Substitutions in a helical minibinder against a DUF985 domain

The site on this DUF985 domain-containing protein from Russulaceae posed a mixed chemical problem. A binder had to cover nonpolar groups, including target Trp49, Trp84, Leu9 and Pro87, while accommodating polar and charged neighbours such as Gln53, Asn127 and Arg124. The starting design, an 81-residue minibinder, met this surface with two helices.

Target sequence: MTATTTDELSFPRYVYKILSEEPPNPLSYNLPLTPLDKQDGFIHLSCGWRVPQTAALYFGSYTTIWLLRIDTSVAQAEDAHFKWGDPGCIHMYSHDETRWARMGDGVVVAVRKVEKGAEEEWGRLLNLVVEEGWLVGG

Starting binder sequence: MREEREERQREYEREFVRLAVEVNRILFELLSDPGLSPEEKKEIRAEFLALDWELFRAYQRAMRNGGDPAVLREVVRRWLN

A model of the two together, with the target as the first chain:
């Protein structure tokens, strides 16, 4: 009998969206889709431990970003399902192919604005946010 | 029994986070080296991504099977040697 654990990964309870534009405060029920999400047909998310690398690769031109913590159990209770993309990257879909999974107040359970100096790197700075536990690693 | 199980889960999570942070620290130090070409940095990123994934898989296996959290340290040790 083979072990089932190597082929069936569980999705973390908390996953993250990185925004380059300030979300509404207070959060709206529906947040706008990013251009990349619209292009690809799903919402791009990251595990907490992946966020430093993702921000370093793609958000270097921004000195301010916003991290949205998404509760996957709340999202799934509404209609979302998840697929793994690249390692540490998660794609969120609605089970209804004609709709988007909802990302907004309630599904997003926390927002953290993060700023860096022009000469700082996101990777090192956000690695500290993983270490402190706000970016939940598991 | 519920308290003991929850404490063990927190122990696995702490060890995973500690190791993931350490792996990221090493990666970002390498990526800051001006002596490395963009091609070399791309290769290093790919290697560390594979390590992160193996570590995450090992973490989930340990959480499910109840093994010693120290097995996660062995994943990183073997990779870096």
């Amino acid at each position: 009998m083979t072990a089932t654990t190597t082929d069936e990964l569980s999705f973390p309870r908390y996953v993250y969206k990185i925004l380059s534009e300030e979300p509404p405060n207070p959060l709206s029920y529906n947040l706008p889709l990013t251009p990349l999400d619209k292009q690809d047909g799903f919402i791009h998310l990251s595990c907490g431990w992946r966020v430093p690398q993702t921000a370093a690769l793609y958000f270097g031109s921004y000195t301010t970003i916003w991290l949205l913590r998404i509760d996957t159990s709340v999202a799934q209770a509404e209609d979302a399902h998840f697929k793994w993309g690249d390692p540490g990257c998660i794609h969120m879909y609605s089970h209804d192919e004609t709709r988007w999974a909802r990302m907004g107040d309630g599904v997003v359970v926390a927002v953290r604005k993060v700023e860096k100096g022009a000469e700082e790197e996101w990777g090192r700075l956000l690695n500290l946010v993983v270490e402190e536990g706000w970016l939940v690693g598991g | 029994m519920r308290e003991e199980r929850e404490e063990r889960q927190r122990e696995y999570e702490r060890e995973f986070v500690r190791l993931a942070v350490e792996v990221n620290r090493i990666l970002f130090e390498l990526l800051s080296d001006p002596g490395l070409s963009p091609e070399e940095k791309k290769e290093i990123r790919a290697e560390f991504l594979a390590l992160d994934w193996e570590l995450f898989r090992a973490y989930q296996r340990a959480m499910r099977n109840g093994g010693d959290p120290a097995v996660l340290r062995e994943v990183v040790r073997r990779w870096l040697n």

All structures and binding effects described here were computed, not measured. Each candidate was made from, and compared with, the best design so far, called the incumbent. Substitutions always refer to the binder.

Candidate 1. Phe28Leu changed a first-helix ring that lay against target Pro52, Gln53, Gly123 and Arg124, and Phe56Ala changed a second-helix ring against target Leu9, Trp49 and Trp84. Predicted affinity fell sharply. No reliable binding arrangement emerged, plausibly because both helices lost aromatic surface at once.

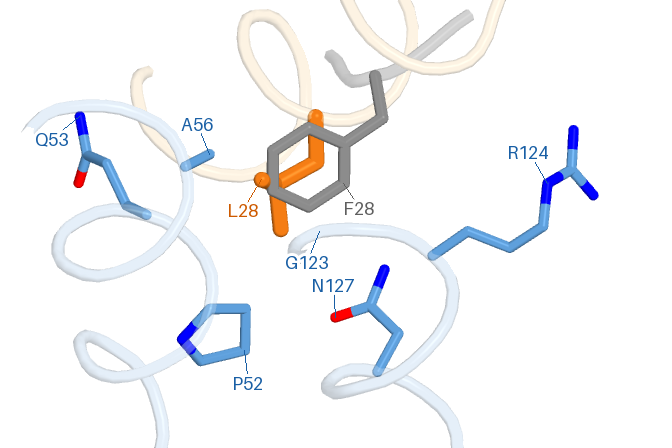
Phe28Leu near target Pro52, Gln53, Gly123 and Arg124, with the old side chain gray, the new one orange and target residues blue. Dashes in these pictures mark polar contacts in a single prediction; some don't hold up in repeat predictions, and the text doesn't count them.

Candidate 2. Phe28Tyr added a hydroxyl to the same first-helix ring, while Leu49His replaced a second-helix contact with target Arg50 and Pro87. The predicted effect was strongly negative. The binder shifted: Tyr28 reached target Ala56 but left Pro52 and Gln53, and His49 only grazed the surface. Added polarity may have suited either position poorly.

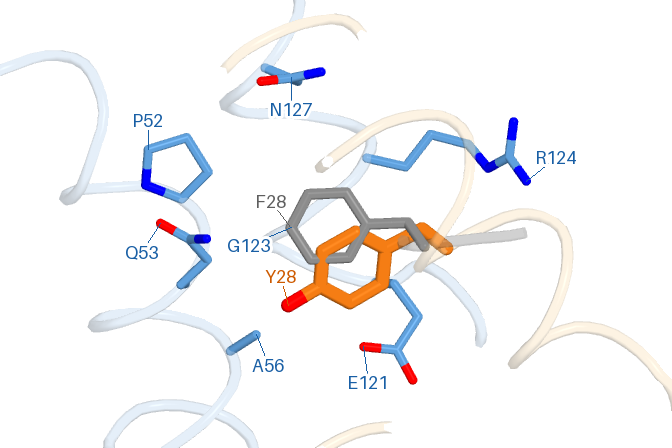
Phe28Tyr near target Pro52, Ala56, Gly123 and Arg124.

Candidate 3. Asn24Gly, Phe28Ile and Ser32Pro all lay in the first helix. Asn24 had hydrogen-bonded to target Gln53, Asn127 and the Trp49 backbone, while Phe28 and Ser32 both met target Arg124. The modelled interaction became much weaker, and its geometry was uncertain. Besides removing side-chain hydrogen bonds, glycine and proline could have destabilized the helix.

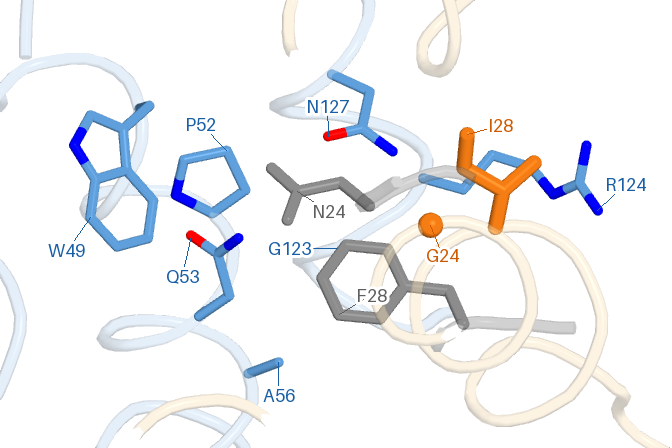
Phe28Ile and Asn24Gly near target Trp49, Gln53, Arg124 and Asn127.

Candidate 4. Val21Thr, Phe28Tyr and Arg45Phe altered residues that rested, respectively, on target Val130 and Glu131, the patch around Gly123, and Leu57. This combination came out far behind in the prediction. It could not be placed reliably. Tyr28 had now appeared in two setbacks, though never alone.

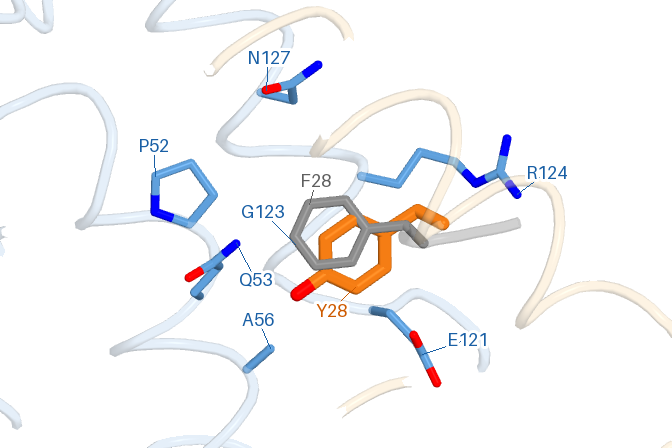
Phe28Tyr beside target Pro52, Gln53, Gly123 and Arg124.

Candidate 5. Phe16Val shrank a first-helix residue covering target Trp49, Gly137 and Gly138, and Arg57Leu replaced a second-helix contact with target Leu9. Predicted affinity dropped steeply. In a shifted complex, Val16 scarcely reached Trp49 and the binder's Leu57 had no stable partner. Valine was probably too short to span the patch.

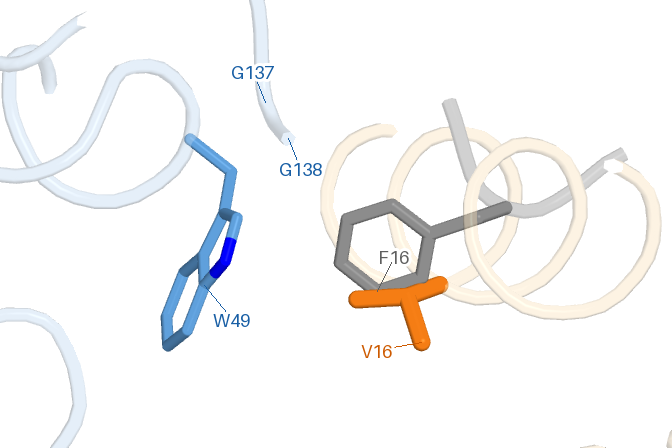
Phe16Val near target Trp49, Gly137 and Gly138.

Candidate 6. Phe16Leu replaced the same ring over target Trp49, and Leu49Lys put a charge next to target Arg50 and Pro87. The predicted effect was large and negative. The binder moved, with Leu16 retaining Trp49 but neither glycine, and Lys49 merely brushing target Asp86. Hydrophobicity alone seemed unable to reproduce the ring's coverage, although the lysine may also have contributed.

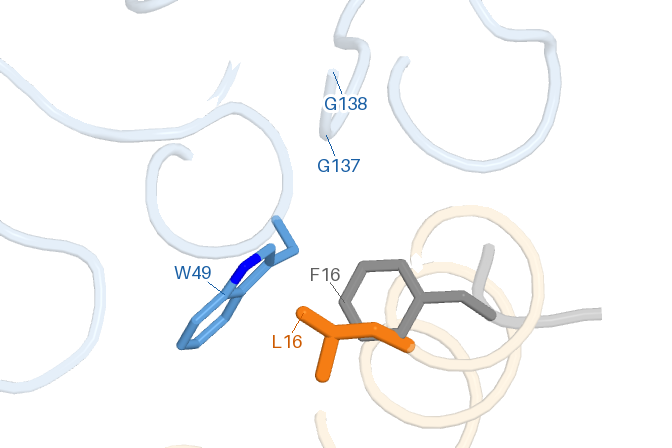
Phe16Leu near target Trp49, Gly137 and Gly138.

Candidate 7. Asn24Ile replaced the amide bonded to target Trp49, Gln53 and Asn127. With it came Glu29Asp, at the fringe of target Arg124, and Arg57Val, beside target Leu9. The modelled interaction weakened greatly, leaving no dependable structure. Isoleucine's side chain cannot hydrogen-bond, so unsatisfied polar groups on the target were one possible cause.

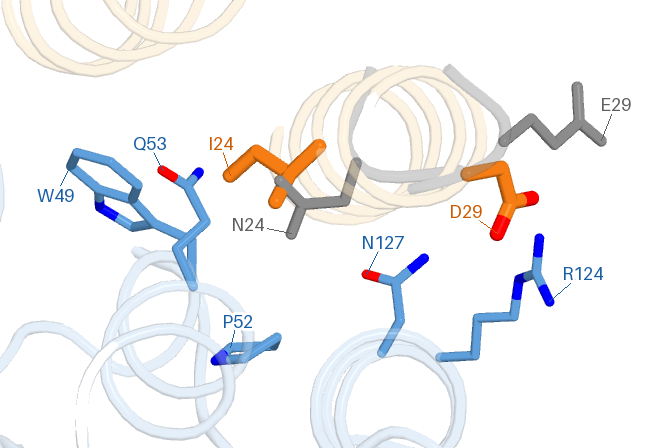
Asn24Ile and Glu29Asp, laid onto the earlier design's pose, near target Gln53, Arg124 and Asn127.

Candidate 8. Phe16Lys introduced a charge over target Trp49. In the second helix, Arg61Ile changed a residue without a stable partner, and Arg64Asn changed one bonded to the backbone of target Glu8. Predicted affinity fell substantially. The binder's placement was unresolved, perhaps because flexible lysine was a poor replacement for a flat ring.

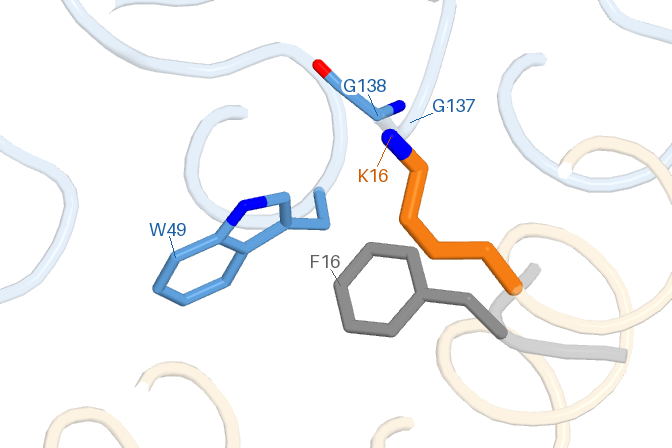
Phe16Lys, laid onto the earlier design's pose, near target Trp49, Gly137 and Gly138.

Candidate 9. Leu49Phe enlarged the residue against target Arg50 and Pro87, while Trp53Phe reduced a second-helix ring touching target Leu9, Trp49, Trp84 and Pro87. The pair came out behind in the prediction. Phe49 added a contact with target Gln53, but Phe53 kept only Pro87, suggesting that the larger indole's reach mattered.

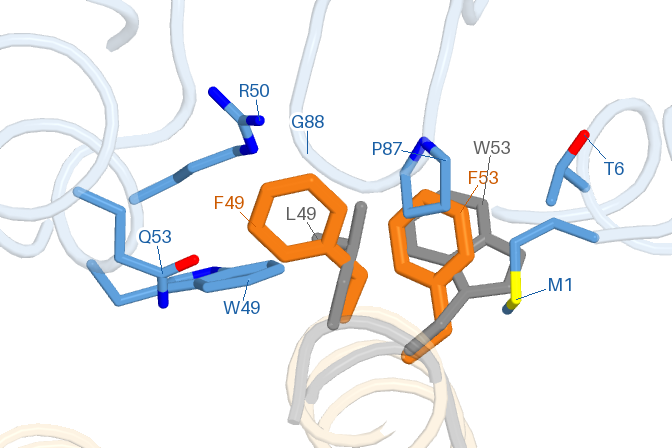
Trp53Phe and Leu49Phe near target Trp49, Arg50, Gln53 and Pro87.

Candidate 10. Arg45Glu reversed the charge of the residue lying on target Leu57, and Arg61Ala shortened one with no lasting target contact. The predicted effect was strongly negative. Neither new residue engaged the target, and the binder shifted, losing first-helix bonds to target Arg124 and Glu131. Arginine's long side chain may have helped seat the second helix.

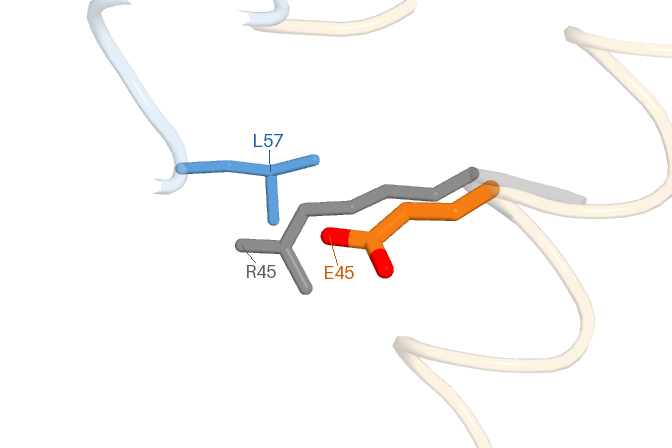
Arg45Glu beside target Leu57.

Candidate 11. Val17Phe enlarged a first-helix residue grazing target Val130 and Gly137, Ser32Arg replaced the hydrogen-bond partner of target Arg124, and Phe56Ile removed the ring against target Leu9, Trp49 and Trp84. The modelled interaction was far weaker. No trustworthy complex resulted; crowding, repulsion between arginines and lost aromatic packing were all possible causes.

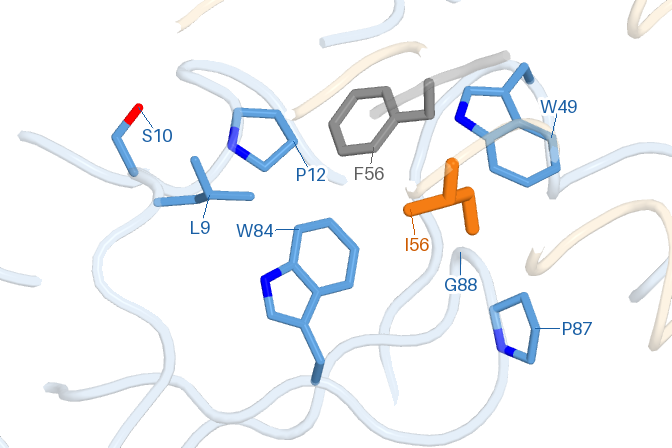
Phe56Ile near target Leu9, Trp49 and Trp84.

Candidate 12. Arg45Lys conserved the charge beside target Leu57, and Phe56Leu conserved hydrophobicity beside target Leu9, Trp49 and Trp84. In the prediction, this candidate finished far behind. Lys45 retained its contact, whereas Leu56 lost Trp49. Together with the alanine and isoleucine variants, this suggested a need for a ring at position 56.

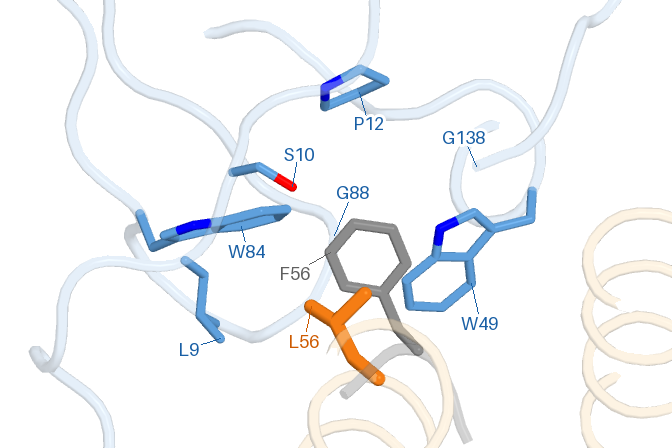
Phe56Leu near target Leu9, Trp49 and Trp84.

Candidate 13. Ala20Met lengthened a first-helix residue that scarcely reached target Trp49. Gln60His replaced a second-helix residue that lay on target Leu9 and Ser10 and bonded to the latter's backbone. Predicted affinity rose, and both substitutions entered the incumbent. Met20 packed against Trp49, while His60 kept Leu9 and exchanged Ser10 for Trp84. Better coverage of the target's tryptophans probably outweighed the lost hydrogen bond, though neither substitution was tested alone.

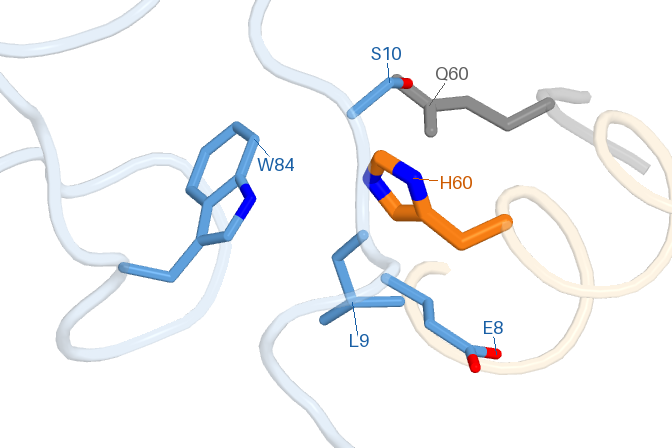
Gln60His near target Leu9, Ser10 and Trp84.

Candidate 14. Gln9Ala changed a first-helix residue with no stable target contact. Asp52Ala truncated a second-helix residue that touched target Trp49 and Pro87 and hydrogen-bonded to Gln53. The modelled interaction got weaker. Ala9 remained unengaged and Ala52 kept only Pro87, making the loss of aspartate the likelier cause.

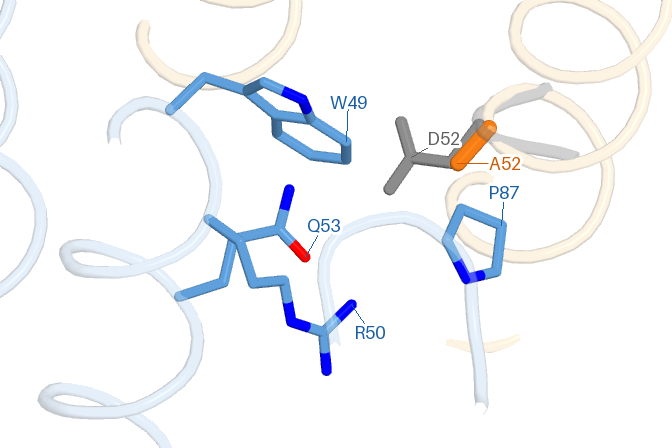
Asp52Ala near target Trp49, Gln53 and Pro87.

Candidate 15. Asp52Asn neutralized the partner of target Gln53, and Trp53Phe reduced the ring that now rested on target Asp86 and Pro87. Predicted affinity fell sharply. Asn52 preserved the aspartate's contacts, but Phe53 again held only Pro87. The smaller ring or the missing charge near target Arg50 could have been responsible, although the contacts hardly explained so large a drop.

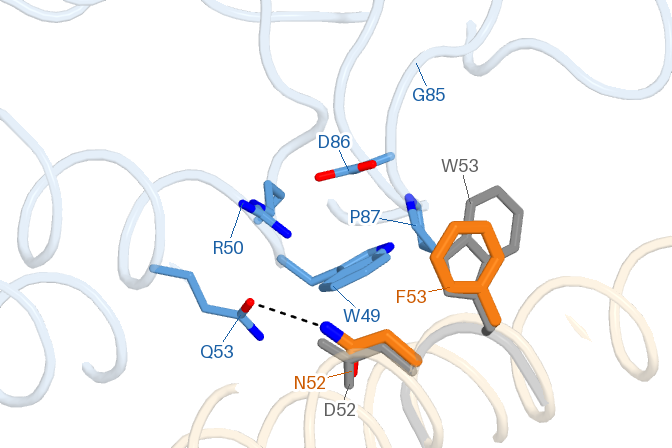
Asp52Asn and Trp53Phe near target Arg50, Gln53, Asp86 and Pro87.

Candidate 16. Glu13Lys and Arg64Lys changed marginal contacts, with target Gly137 and Gly138 and with Glu8, respectively. Phe56Tyr added a hydroxyl to the ring on target Trp84 and Pro87. The predicted effect was negative. Tyr56 additionally reached target Leu9 and Trp49, Lys13 stayed marginal, and Lys64 disengaged. These contacts offered no clear explanation.

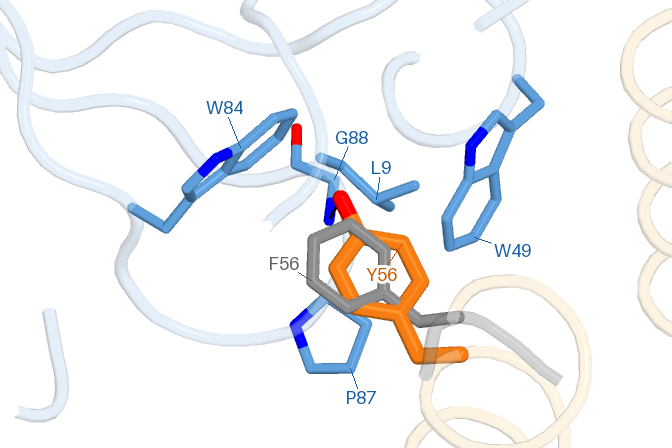
Phe56Tyr near target Leu9, Trp49, Trp84 and Pro87.

Candidate 17. Phe16Tyr, Val17Thr and Glu29Asp changed first-helix residues that touched target Trp49, touched target Gly137 and had no stable partner, respectively. This candidate came out ahead in the prediction, and all three were carried forward. Tyr16 covered Trp49 and Gly138, Thr17 made only glancing contacts, and Asp29 formed a salt bridge with target Arg124. The extended ring and the charge pair were both plausible contributors, so Asp29 had not necessarily been at fault in candidate 7.

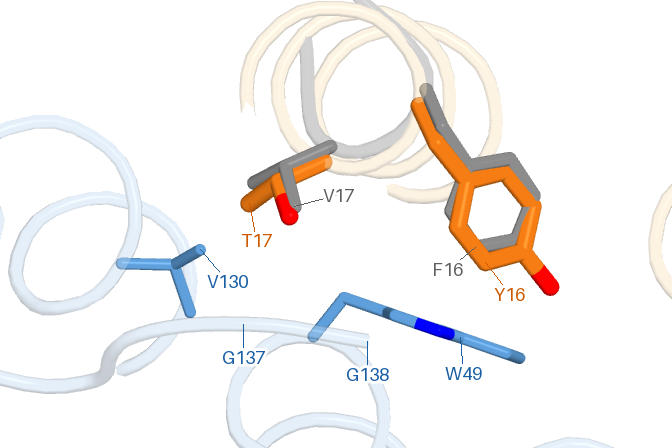
Val17Thr and Phe16Tyr near target Trp49, Val130, Gly137 and Gly138.

Candidate 18. Tyr16Phe removed the hydroxyl from the ring on target Trp49 and Gly138, and Ala58Leu enlarged a second-helix residue without a stable partner. The modelled interaction weakened. Phe16 lost Gly138, Leu58 remained unengaged, and binder Glu22 approached the like-charged target Glu131. This supported a role for tyrosine's extra reach without isolating it.

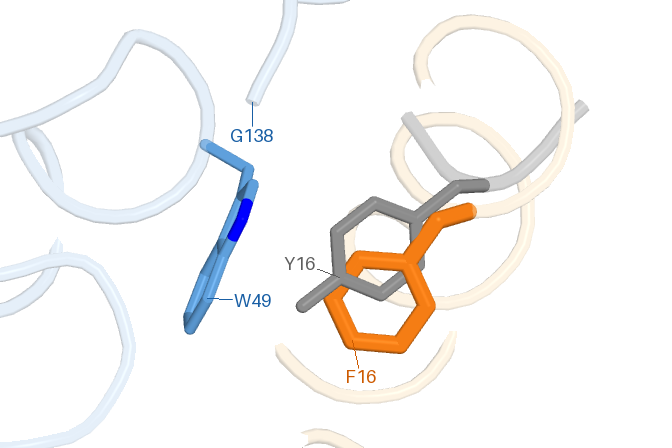
Tyr16Phe near target Trp49 and Gly138.

Candidate 17 was the best design overall, carrying Phe16Tyr, Val17Thr, Ala20Met, Glu29Asp and Gln60His. It came out far ahead of the starting design in the prediction, with a confidently modelled interface.

Final binder sequence: MREEREERQREYEREYTRLMVEVNRILFDLLSDPGLSPEEKKEIRAEFLALDWELFRAYHRAMRNGGDPAVLREVVRRWLN

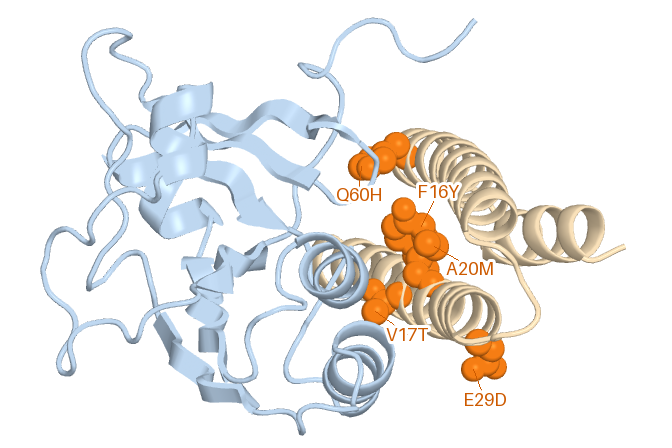
The whole final complex, with the target pale blue, the binder pale orange and side chains that differ from the start as orange spheres.

The predictions favored broad coverage of the target's nonpolar groups. On the binder's first helix, this meant Tyr16 and Met20 over target Trp49, and Phe28 against target Pro52 and Gly123. On the second, it meant Trp53 on target Asp86 and Pro87, with Phe56 and His60 over target Leu9 and Trp84. Binder Val21, Arg45 and Leu49 supplied further packing.

They also favored matched polar partners: binder Asn24 for target Gln53, Asn127 and the Trp49 backbone, binder Asp52 for target Gln53, and binder Asp29 and Ser32 for target Arg124. The predictions argued against non-aromatic residues at binder positions 16, 28 and 56, tyrosine at 28, a smaller ring at 53, polar residues at 49, and replacing Asn24, Arg45 or Asp52. Because every candidate combined substitutions, each of these preferences remained an inference.